# Substitutions in an antibody Fv modelled against a DUF1905 protein

The target is a DUF1905 domain-containing protein from Propionibacteriales, possibly one domain of it.

Target sequence: MEDFSFTAELWQWEAQTTSSWFFVSLPADLADDLRMEAGPPRGFGSIRVEVVIGSSVWKTSVFPSDGTFVLPVKKPVRVKEGIDPGDTVEVSVRPIDD

Starting Fv: VH: QVQLQQSGAELVRPGTSVKISCKASGYTFTSHLMGWVKQRPGHGLEWIGDIEPSSGITNYNEKFKGKATLTADTSSSTAYMQLSSLTSEDSAVYFCATPGPMWSYWGQGTTLTVSS VL: DIQMTQSSSSFSVSLGDRTTITCKASEDAHDQVAWFQQKPGNAPRLLISGATNLETGVPSRFSGSGSGKDYTLSITSLQTEDVATYYCQQQDSYPLTFGGGTKLEIK

This is the structural model for those sequences.
């Protein structure tokens, strides 16, 4: 399966003060390519991916949002890579069939 | 503050239809899917389906295809579920819920009573 | 379809005790499991997402664990406000499915 690389800003979901979710958004043109490479959607319309950010490699899902996908970036990755909301992050995703 | 406000309780006759609304506020309505869940005493929680508000794309539990129709109106930030051909099996509490993050926000529930 | 089985429909527990609730998936759920708490007359409340991630505002006495087909919700030092019904849900594959629920009661 093909790797999709992009840069994106890390942002925190601001559903008031209760949110602990942090995301990067895929560029819309890559989202279309990702849909074409992936199989049928999984729960919440998601696509399973392997992600690379810096030295971190892990498996997760990207979720439909605002006509594209969002990738959640969990705390262990944010701490290890030293990234915070507002930072521009280089990201690689590869669809997986697990 | 995120809020999902559902329409009020319904008492209806068998064979009719009902439309339940779920108005979202406190977040960008198009950012996440809106899901619907049925709860009946003794039957737990059942996922009915979800809708992507911007595109209108829906995913249905096969059990509810033909029973439930999901729509969304982005101009009013409101999701709708229509239930058709009602029977006593449809008497339940119905919830809307958004997956962002992962079903963190639920409507208060709408009680539907289908009475012969 | 992935079926979610909660082995116990109810537990009677003492205040301050530890309890665990288990949920078995019929297929690998890839850690895409949520736990919900529900009290009578209320909507479900998300406690745990992704099998292990405690949601903001949920007391730290709640924790989740597991992988593959086997998932567990743990409550340490049970409080009176923890009396509720608990549901697991797999979010990996459509149709999304819930466990049958486990009701916690006070002895």
């Amino acid at each position: 399966m093909e790797d999709f690389s992009f840069t994106a800003e890390l942002w925190q979901w601001e559903a008031q003060t209760t949110s602990s979710w942090f995301f990067v958004s895929l560029p819309a043109d890559l989202a279309d390519d990702l849909r074409m490479e992936a199989g049928p959607p999984r729960g919440f319309g998601s696509i399973r991916v392997e992600v690379v950010i810096g030295s971190s490699v892990w498996k997760t899902s990207v979720f439909p949002s605002d006509g594209t996908f969002v990738l959640p970036v969990k705390k262990p990755v944010r701490v290890k890579e030293g990234i915070d909301p507002g930072d521009t992050v280089e990201v690689s995703v590869r669809p997986i069939d697990d | 503050q995120v809020q999902l406000q559902q329409s009020g309780a319904e008492l209806v006759r068998p064979g009719t239809s009902v439309k339940i609304s779920c108005k979202a506020s406190g977040y960008t309505f198009t950012s996440h899917l809106m899901g619907w869940v049925k709860q009946r005493p003794g039957h737990g929680l059942e996922w009915i389906g979800d809708i992507e508000p911007s595109s209108g794309i829906t995913n249905y539990n096969e059990k509810f295809k033909g029973k439930a129709t999901l729509t969304a109106d982005t101009s009013s930030s409101t999701a709708y579920m229509q239930l058709s051909s009602l029977t006593s099996e449809d008497s339940a509490v119905y919830f809307c819920a958004t997956p962002g993050p992962m079903w963190s926000y639920w409507g208060q529930g709408t009680t539907l009573t289908v009475s012969s | 379809d992935i079926q979610m089985t909660q082995s116990s429909s109810s537990f009677s527990v003492s205040l301050g005790d530890r309890t665990t609730i288990t949920c078995k998936a019929s297929e690998d759920a890839h850690d895409q499991v949520a736990w919900f708490q529900q009290k009578p007359g209320n909507a479900p409340r998300l406690l745990i997402s992704g099998a292990t991630n405690l949601e903001t505002g949920v007391p730290s006495r709640f924790s989740g664990s597991g992988s593959g087909k086997d998932y567990t919700l743990s409550i340490t030092s049970l409080q009176t406000e923890d009396v509720a019904t608990y549901y697991c849900q797999q979010q990996d594959s459509y149709p999304l499915t819930f466990g049958g629920g486990t009701k916690l009661e006070i002895k």

The site combines aromatic residues (W13, W21, F44, F63) with the glycine-rich R42–G45 loop and acidic D66. Target residues are unprefixed, while H: and L: mark the binder's heavy and light chains, each numbered sequentially. All structures and outcomes are computed, not measured. Each trial modifies the baseline, the best design so far.

## Trial 1

With H:P99I, H:W103K, L:S49M and L:Y94H, predicted binding holds steady. In CDR-L3, histidine gives up the tyrosine's hydrogen bonds to the F44 and G45 backbone. The pose shifts, H:K103 trades F44 for W13, and framework L:M49 settles against W21, possibly compensating. The baseline stays.

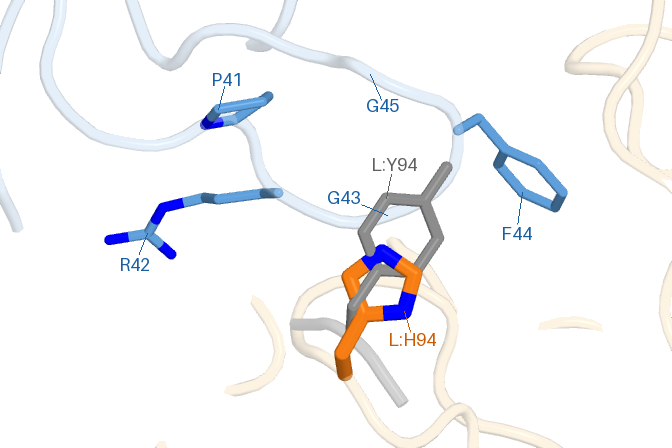
L:Y94H beside P41–G45, with old side chains gray, new ones orange and target residues blue. Throughout, dashed lines are the polar contacts of just the one model drawn; the text follows the consensus of the predictions, so the two can differ.

## Trial 2

Put simply, H:T28N and H:D50E leave predicted affinity about the same. The longer glutamate in CDR-H2 rests against F44, but H:N28 has no steady partner and H:T30 loses its hydrogen bonds to D66. Neither substitution is kept.

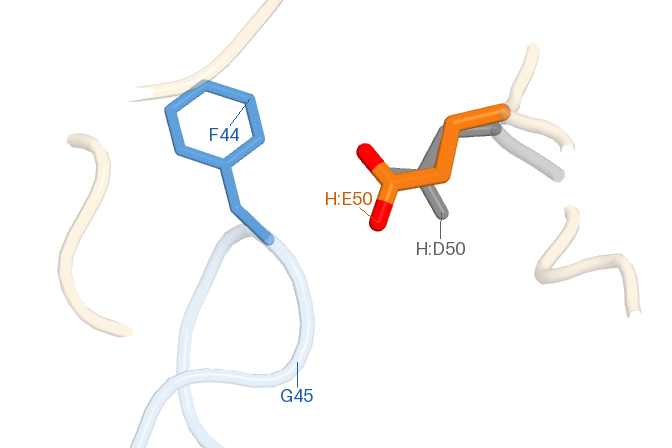
H:D50E with F44 and G45.

## Trial 3

The variant with H:S54I, L:T56R, L:D92S and L:L96F is computed to bind more weakly. In a shifted pose, L:R56 exchanges hydrogen bonds to T18 and S20 for a salt bridge with E14. L:S92 loses the R42 salt bridge, H:I54 finds no partner, and L:F96 extends to G43. The set is discarded.

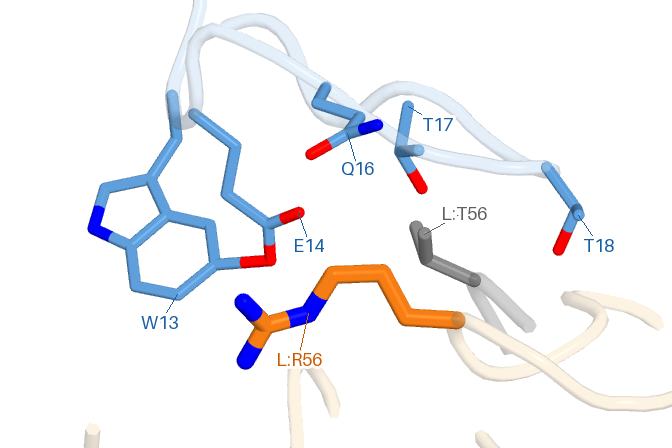
L:T56R near W13, E14 and Q16–T18, with the old binder superposed on the new pose.

## Trial 4

After H:P99R and L:Y94F, the modelled interface is plausibly less stable. H:R99 still meets F44, but the pose moves. Phenylalanine lacks the hydroxyl that can bond to the target backbone, and contacts only R42 and G43, which may contribute. The baseline stands.

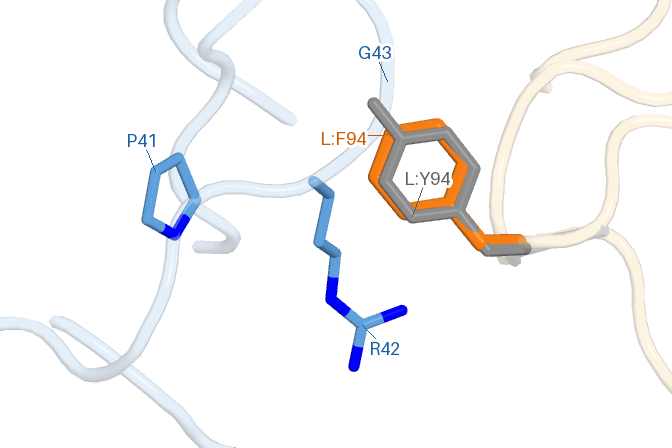
L:Y94F near P41–G43, with the old binder superposed on the new pose.

## Trial 5

For H:S54Y with H:P101T, the predicted verdict is improved binding. Serine only grazes G67, whereas the tyrosine ring covers D66 and G67. In CDR-H3, position 101 moves from W13 and W21 to F44 and F63, and H:M102 gains a backbone hydrogen bond to W21. Broader coverage or a reseated loop could be responsible. Both enter the baseline.

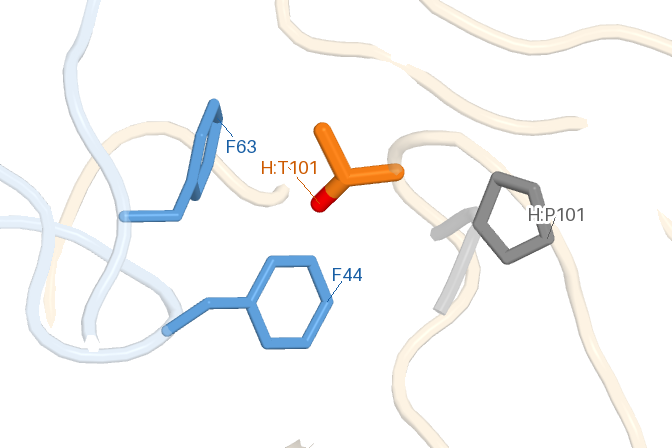
H:P101T with F44 and F63, the old binder superposed on the new pose.

## Trial 6

H:T30D and H:H32R are expected to make the binder hold far less tightly. Both lie in CDR-H1. Arginine keeps the contact with W13, but aspartate forfeits the threonine's hydrogen bonds to D66, and H:S31 loses its own. Repulsion between carboxylates is a plausible cause. Both are dropped.

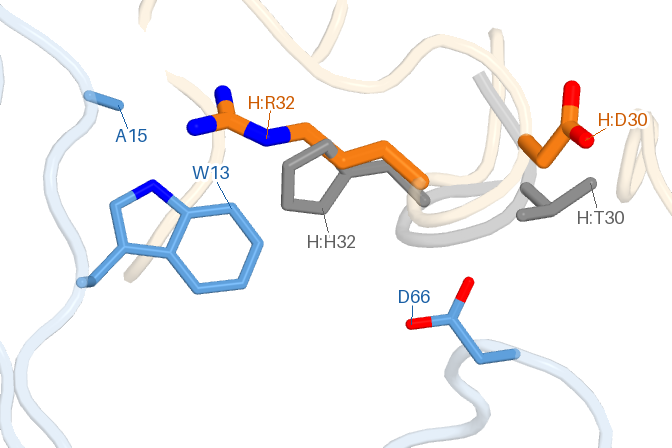
H:T30D and H:H32R with W13, A15 and D66.

## Trial 7

Modelling rates L:Q32R with L:Q91N as beneficial. Glutamine 32 in CDR-L1 has no steady partner, while the longer arginine lies against F63 and hydrogen-bonds to S46, S61 and the G43 backbone. L:N91 preserves the F44 contact. The arginine's reach may help, though it is not tested alone. This becomes the baseline.

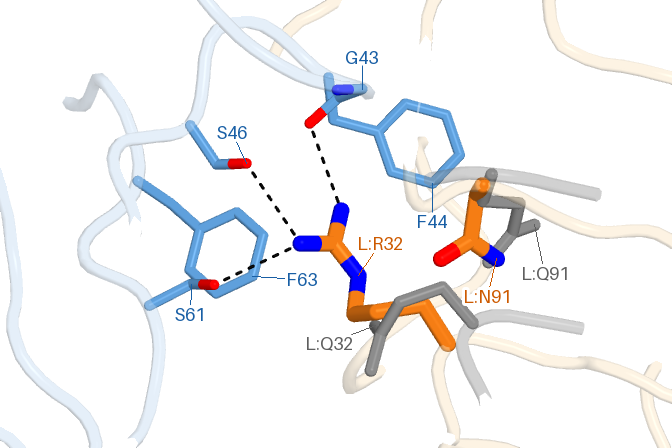
L:Q32R and L:Q91N with G43, F44, S46, S61 and F63.

## Trial 8

The interface after H:T30I, H:P99T, H:Y105R and L:D92L is predicted to be much less stable. The pose shifts, and the four positions lose their respective holds on D66, F44, T17 and R42–G43. Isoleucine and leucine cannot reproduce polar side-chain bonds, but the cost cannot be apportioned. None is retained.

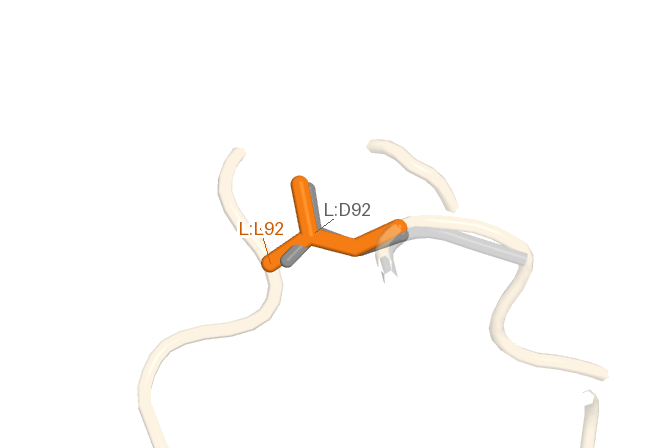
L:D92L with the old binder superposed on the new pose and no target residue close enough to draw.

## Trial 9

With H:P99G and H:M102P, predicted binding worsens. Glycine leaves F44. Proline 102 reaches that ring but abandons the methionine's contacts with W21, F23 and F63. The backbone hydrogen bond to W21 also goes, perhaps because proline has no amide hydrogen and constrains the loop. The baseline stays.

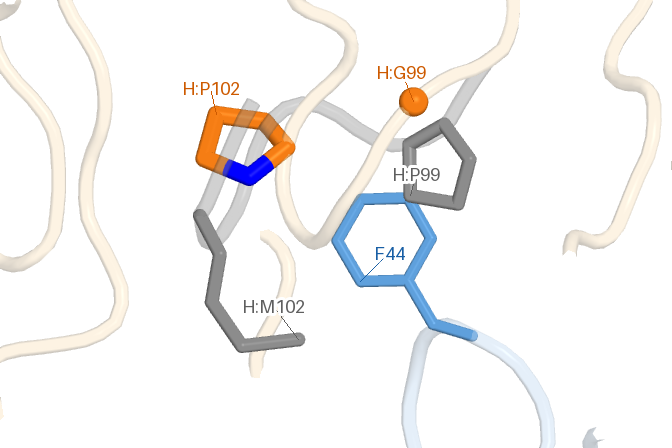
H:M102P and H:P99G near F44, with the old binder superposed on the new pose.

## Trial 10

In the prediction, H:L33F and L:R32Q leave the binder holding about as tightly as before. Glutamine surrenders the arginine's hydrogen bonds, while H:F33 adds G45 to the leucine's contacts with F44 and P64. Either the effects offset or those bonds matter little. Neither is kept.

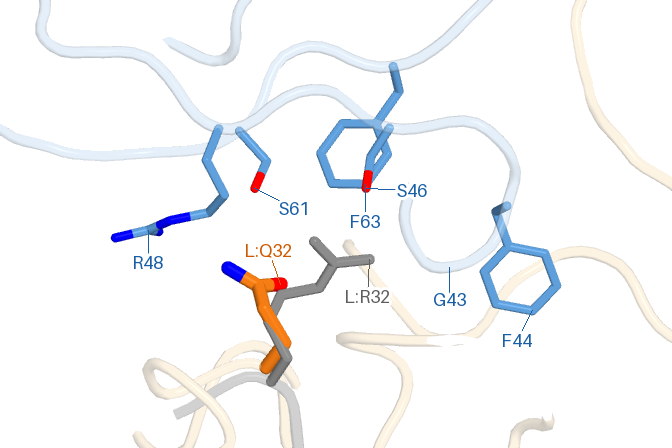
L:R32Q with G43, F44, S46, R48, S61 and F63.

## Trial 11

The H:S31E and L:Y94L variant is computed to be strongly detrimental. H:E31 keeps its backbone bond to S65 but replaces a hydrogen bond to D66 with a nearby like charge. L:L94 touches only R42, losing the rest of the loop and its backbone bonds. Either could be costly, and both are discarded.

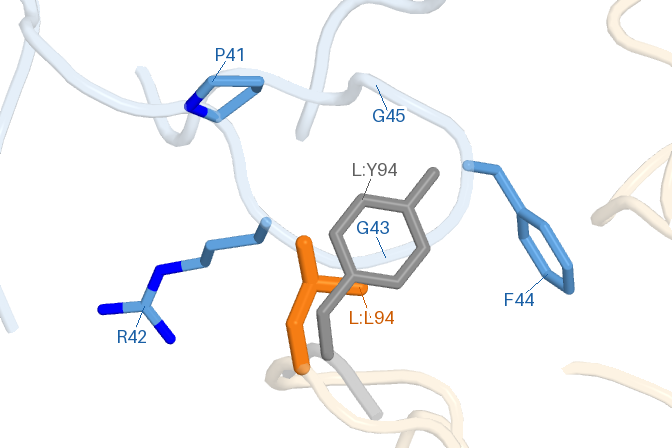
L:Y94L beside P41–G45.

## Trial 12

After H:E52G, H:T101S, L:D92I and L:Y94H, the modelled complex is plausibly far less stable. The original residues engage P64, F63 and the R42–G45 loop. The variant cannot be placed reliably, so its contacts offer no explanation. The baseline stands.

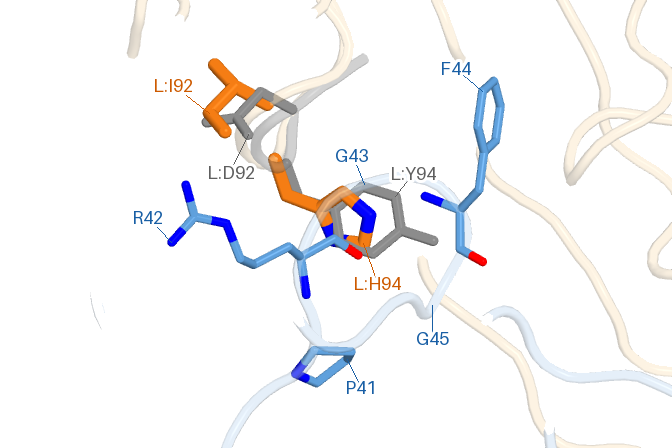
L:Y94H and L:D92I near P41–G45, with the variant superposed on the earlier design's pose.

## Trial 13

For H:G100D with H:Y105F, the predicted verdict is steady binding. Aspartate contacts F44, which glycine only brushes, while phenylalanine loses the tyrosine's hydrogen bond to T17. That bond appears dispensable or compensated. Neither substitution is adopted.

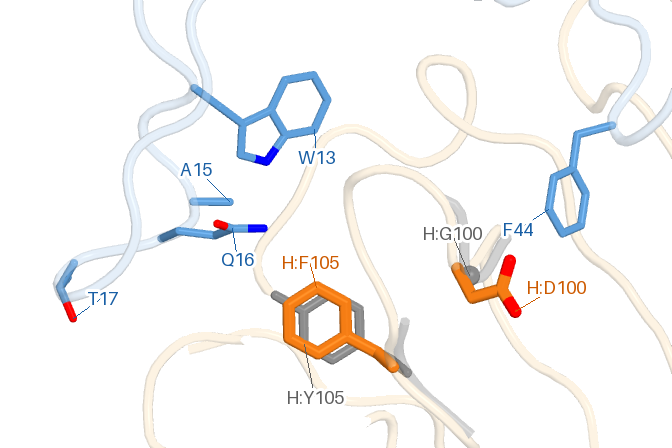
H:Y105F and H:G100D with W13, A15–T17 and F44.

## Trial 14

Put simply, H:S31K, H:P99G, H:G100I and L:A29I are predicted to tighten binding. H:I100 supplies a branched hydrocarbon against W13 and F23, while H:G99 largely releases F44. H:K31 keeps the S65 backbone bond and lies against D66, where positive charge should suit, although no salt bridge appears. L:I29 has no steady contact, and H:T28 gains hydrogen bonds to E14. All four enter the baseline, their contributions unresolved.

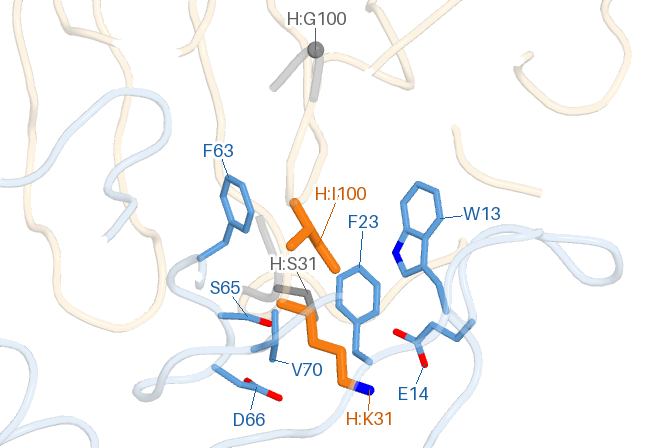
H:S31K and H:G100I with W13, E14, F23, F63, S65, D66 and V70.

## Trial 15

Modelling rates H:Y54M, H:I100V, L:N53S and L:Y94H as detrimental. Methionine keeps D66 but loses G67, and the shorter valine keeps W13 but loses F23. L:S53 gives up a marginal W21 contact, and L:H94 bonds to the R42 backbone instead of F44 and G45. Reduced coverage is a likely explanation. The set is dropped.

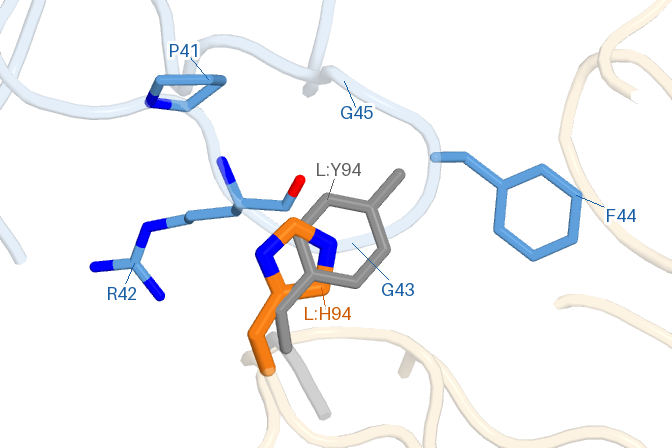
L:Y94H beside P41–G45.

## Trial 16

The interface after H:T101R, L:R32H, L:S49I and L:D92T is expected to be much less stable. H:R101 trades F23 for W21, placing a long, charged side chain among aromatics where it may fit poorly. L:H32 leaves F63, L:I49 finds no partner, and L:T92 loses the R42 salt bridge. None is retained.

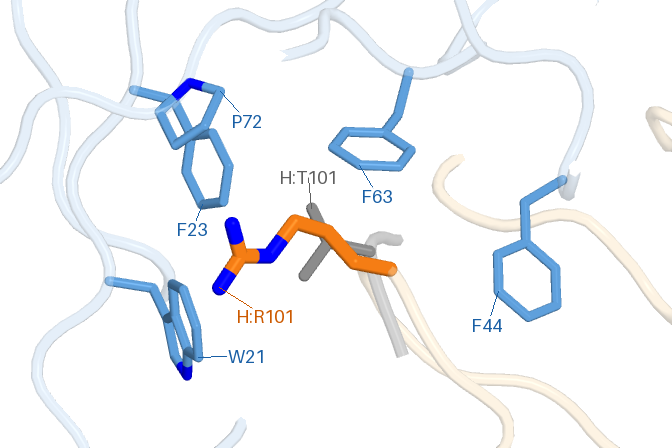
H:T101R with W21, F23, F44, F63 and P72.

## Trial 17

With H:M102S and L:D92K, predicted binding is about unchanged. Serine loses the W21 contact, and lysine loses the R42 salt bridge while keeping the backbone bond to G43. Tolerance of this charge reversal suggests that the salt bridge alone does not explain earlier losses. The baseline stays.

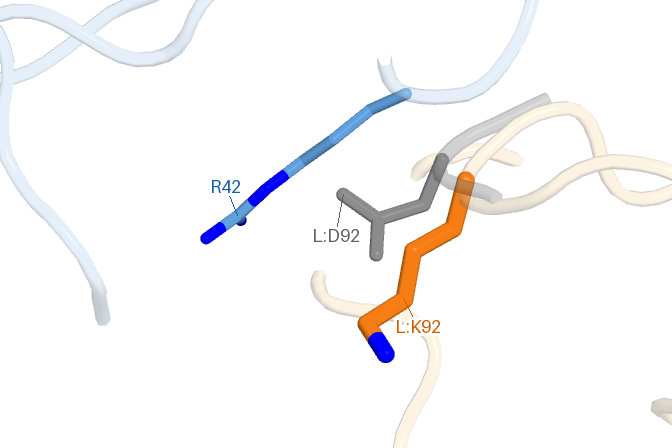
L:D92K with R42.

## Trial 18

H:L33I and L:Y94G are predicted to loosen the binder's hold. Isoleucine keeps the F44 contact, but glycine has no side chain to lay along R42–G45 or bond to its backbone, the likelier cause. H:M102 also leaves W21. Both are discarded.

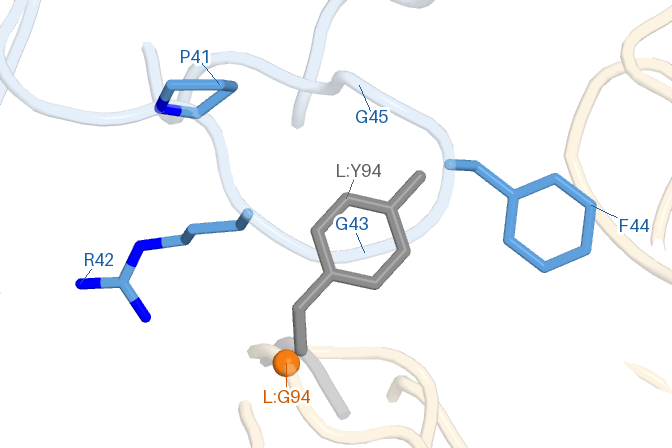
L:Y94G beside P41–G45.

## What the predictions favor

The best design is that of trial 14, carrying H:S31K, H:S54Y, H:P99G, H:G100I, H:P101T, L:A29I, L:Q32R and L:Q91N. It is predicted to bind far better than the starting Fv, with a confidently modelled interface.

Final Fv: VH: QVQLQQSGAELVRPGTSVKISCKASGYTFTKHLMGWVKQRPGHGLEWIGDIEPYSGITNYNEKFKGKATLTADTSSSTAYMQLSSLTSEDSAVYFCATGITMWSYWGQGTTLTVSS VL: DIQMTQSSSSFSVSLGDRTTITCKASEDIHDRVAWFQQKPGNAPRLLISGATNLETGVPSRFSGSGSGKDYTLSITSLQTEDVATYYCQQNDSYPLTFGGGTKLEIK

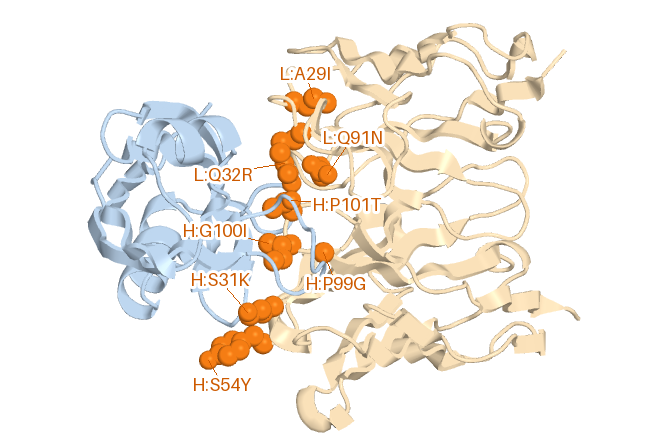
The final complex, with the target pale blue, the binder pale orange and side chains that differ from the start as orange spheres.

Because substitutions come in groups, these preferences are inferences. Along R42–G45, the predictions favor tyrosine at L:94, whose ring and hydroxyl suit an exposed backbone. Every variant replacing it fares worse, except one with possibly compensating contacts. The backbone bond from L:92 to G43 accompanies every successful design, while the salt bridge appears negotiable.

The aromatic surface favors hydrophobic H:I100 against W13 and F23, compact H:T101 against F23 and F63, and long L:R32 reaching F63. H:L33, H:W103, L:N91 and L:L96 surround F44. Around D66, the preferred set is hydrogen-bonding H:T30, positive H:K31 and aromatic H:Y54.

The predictions argue against acidic residues at H:30 or H:31 and against removing L:Y94. More tentatively, they disfavor aliphatic residues at L:92, arginine at H:101 and proline at H:102.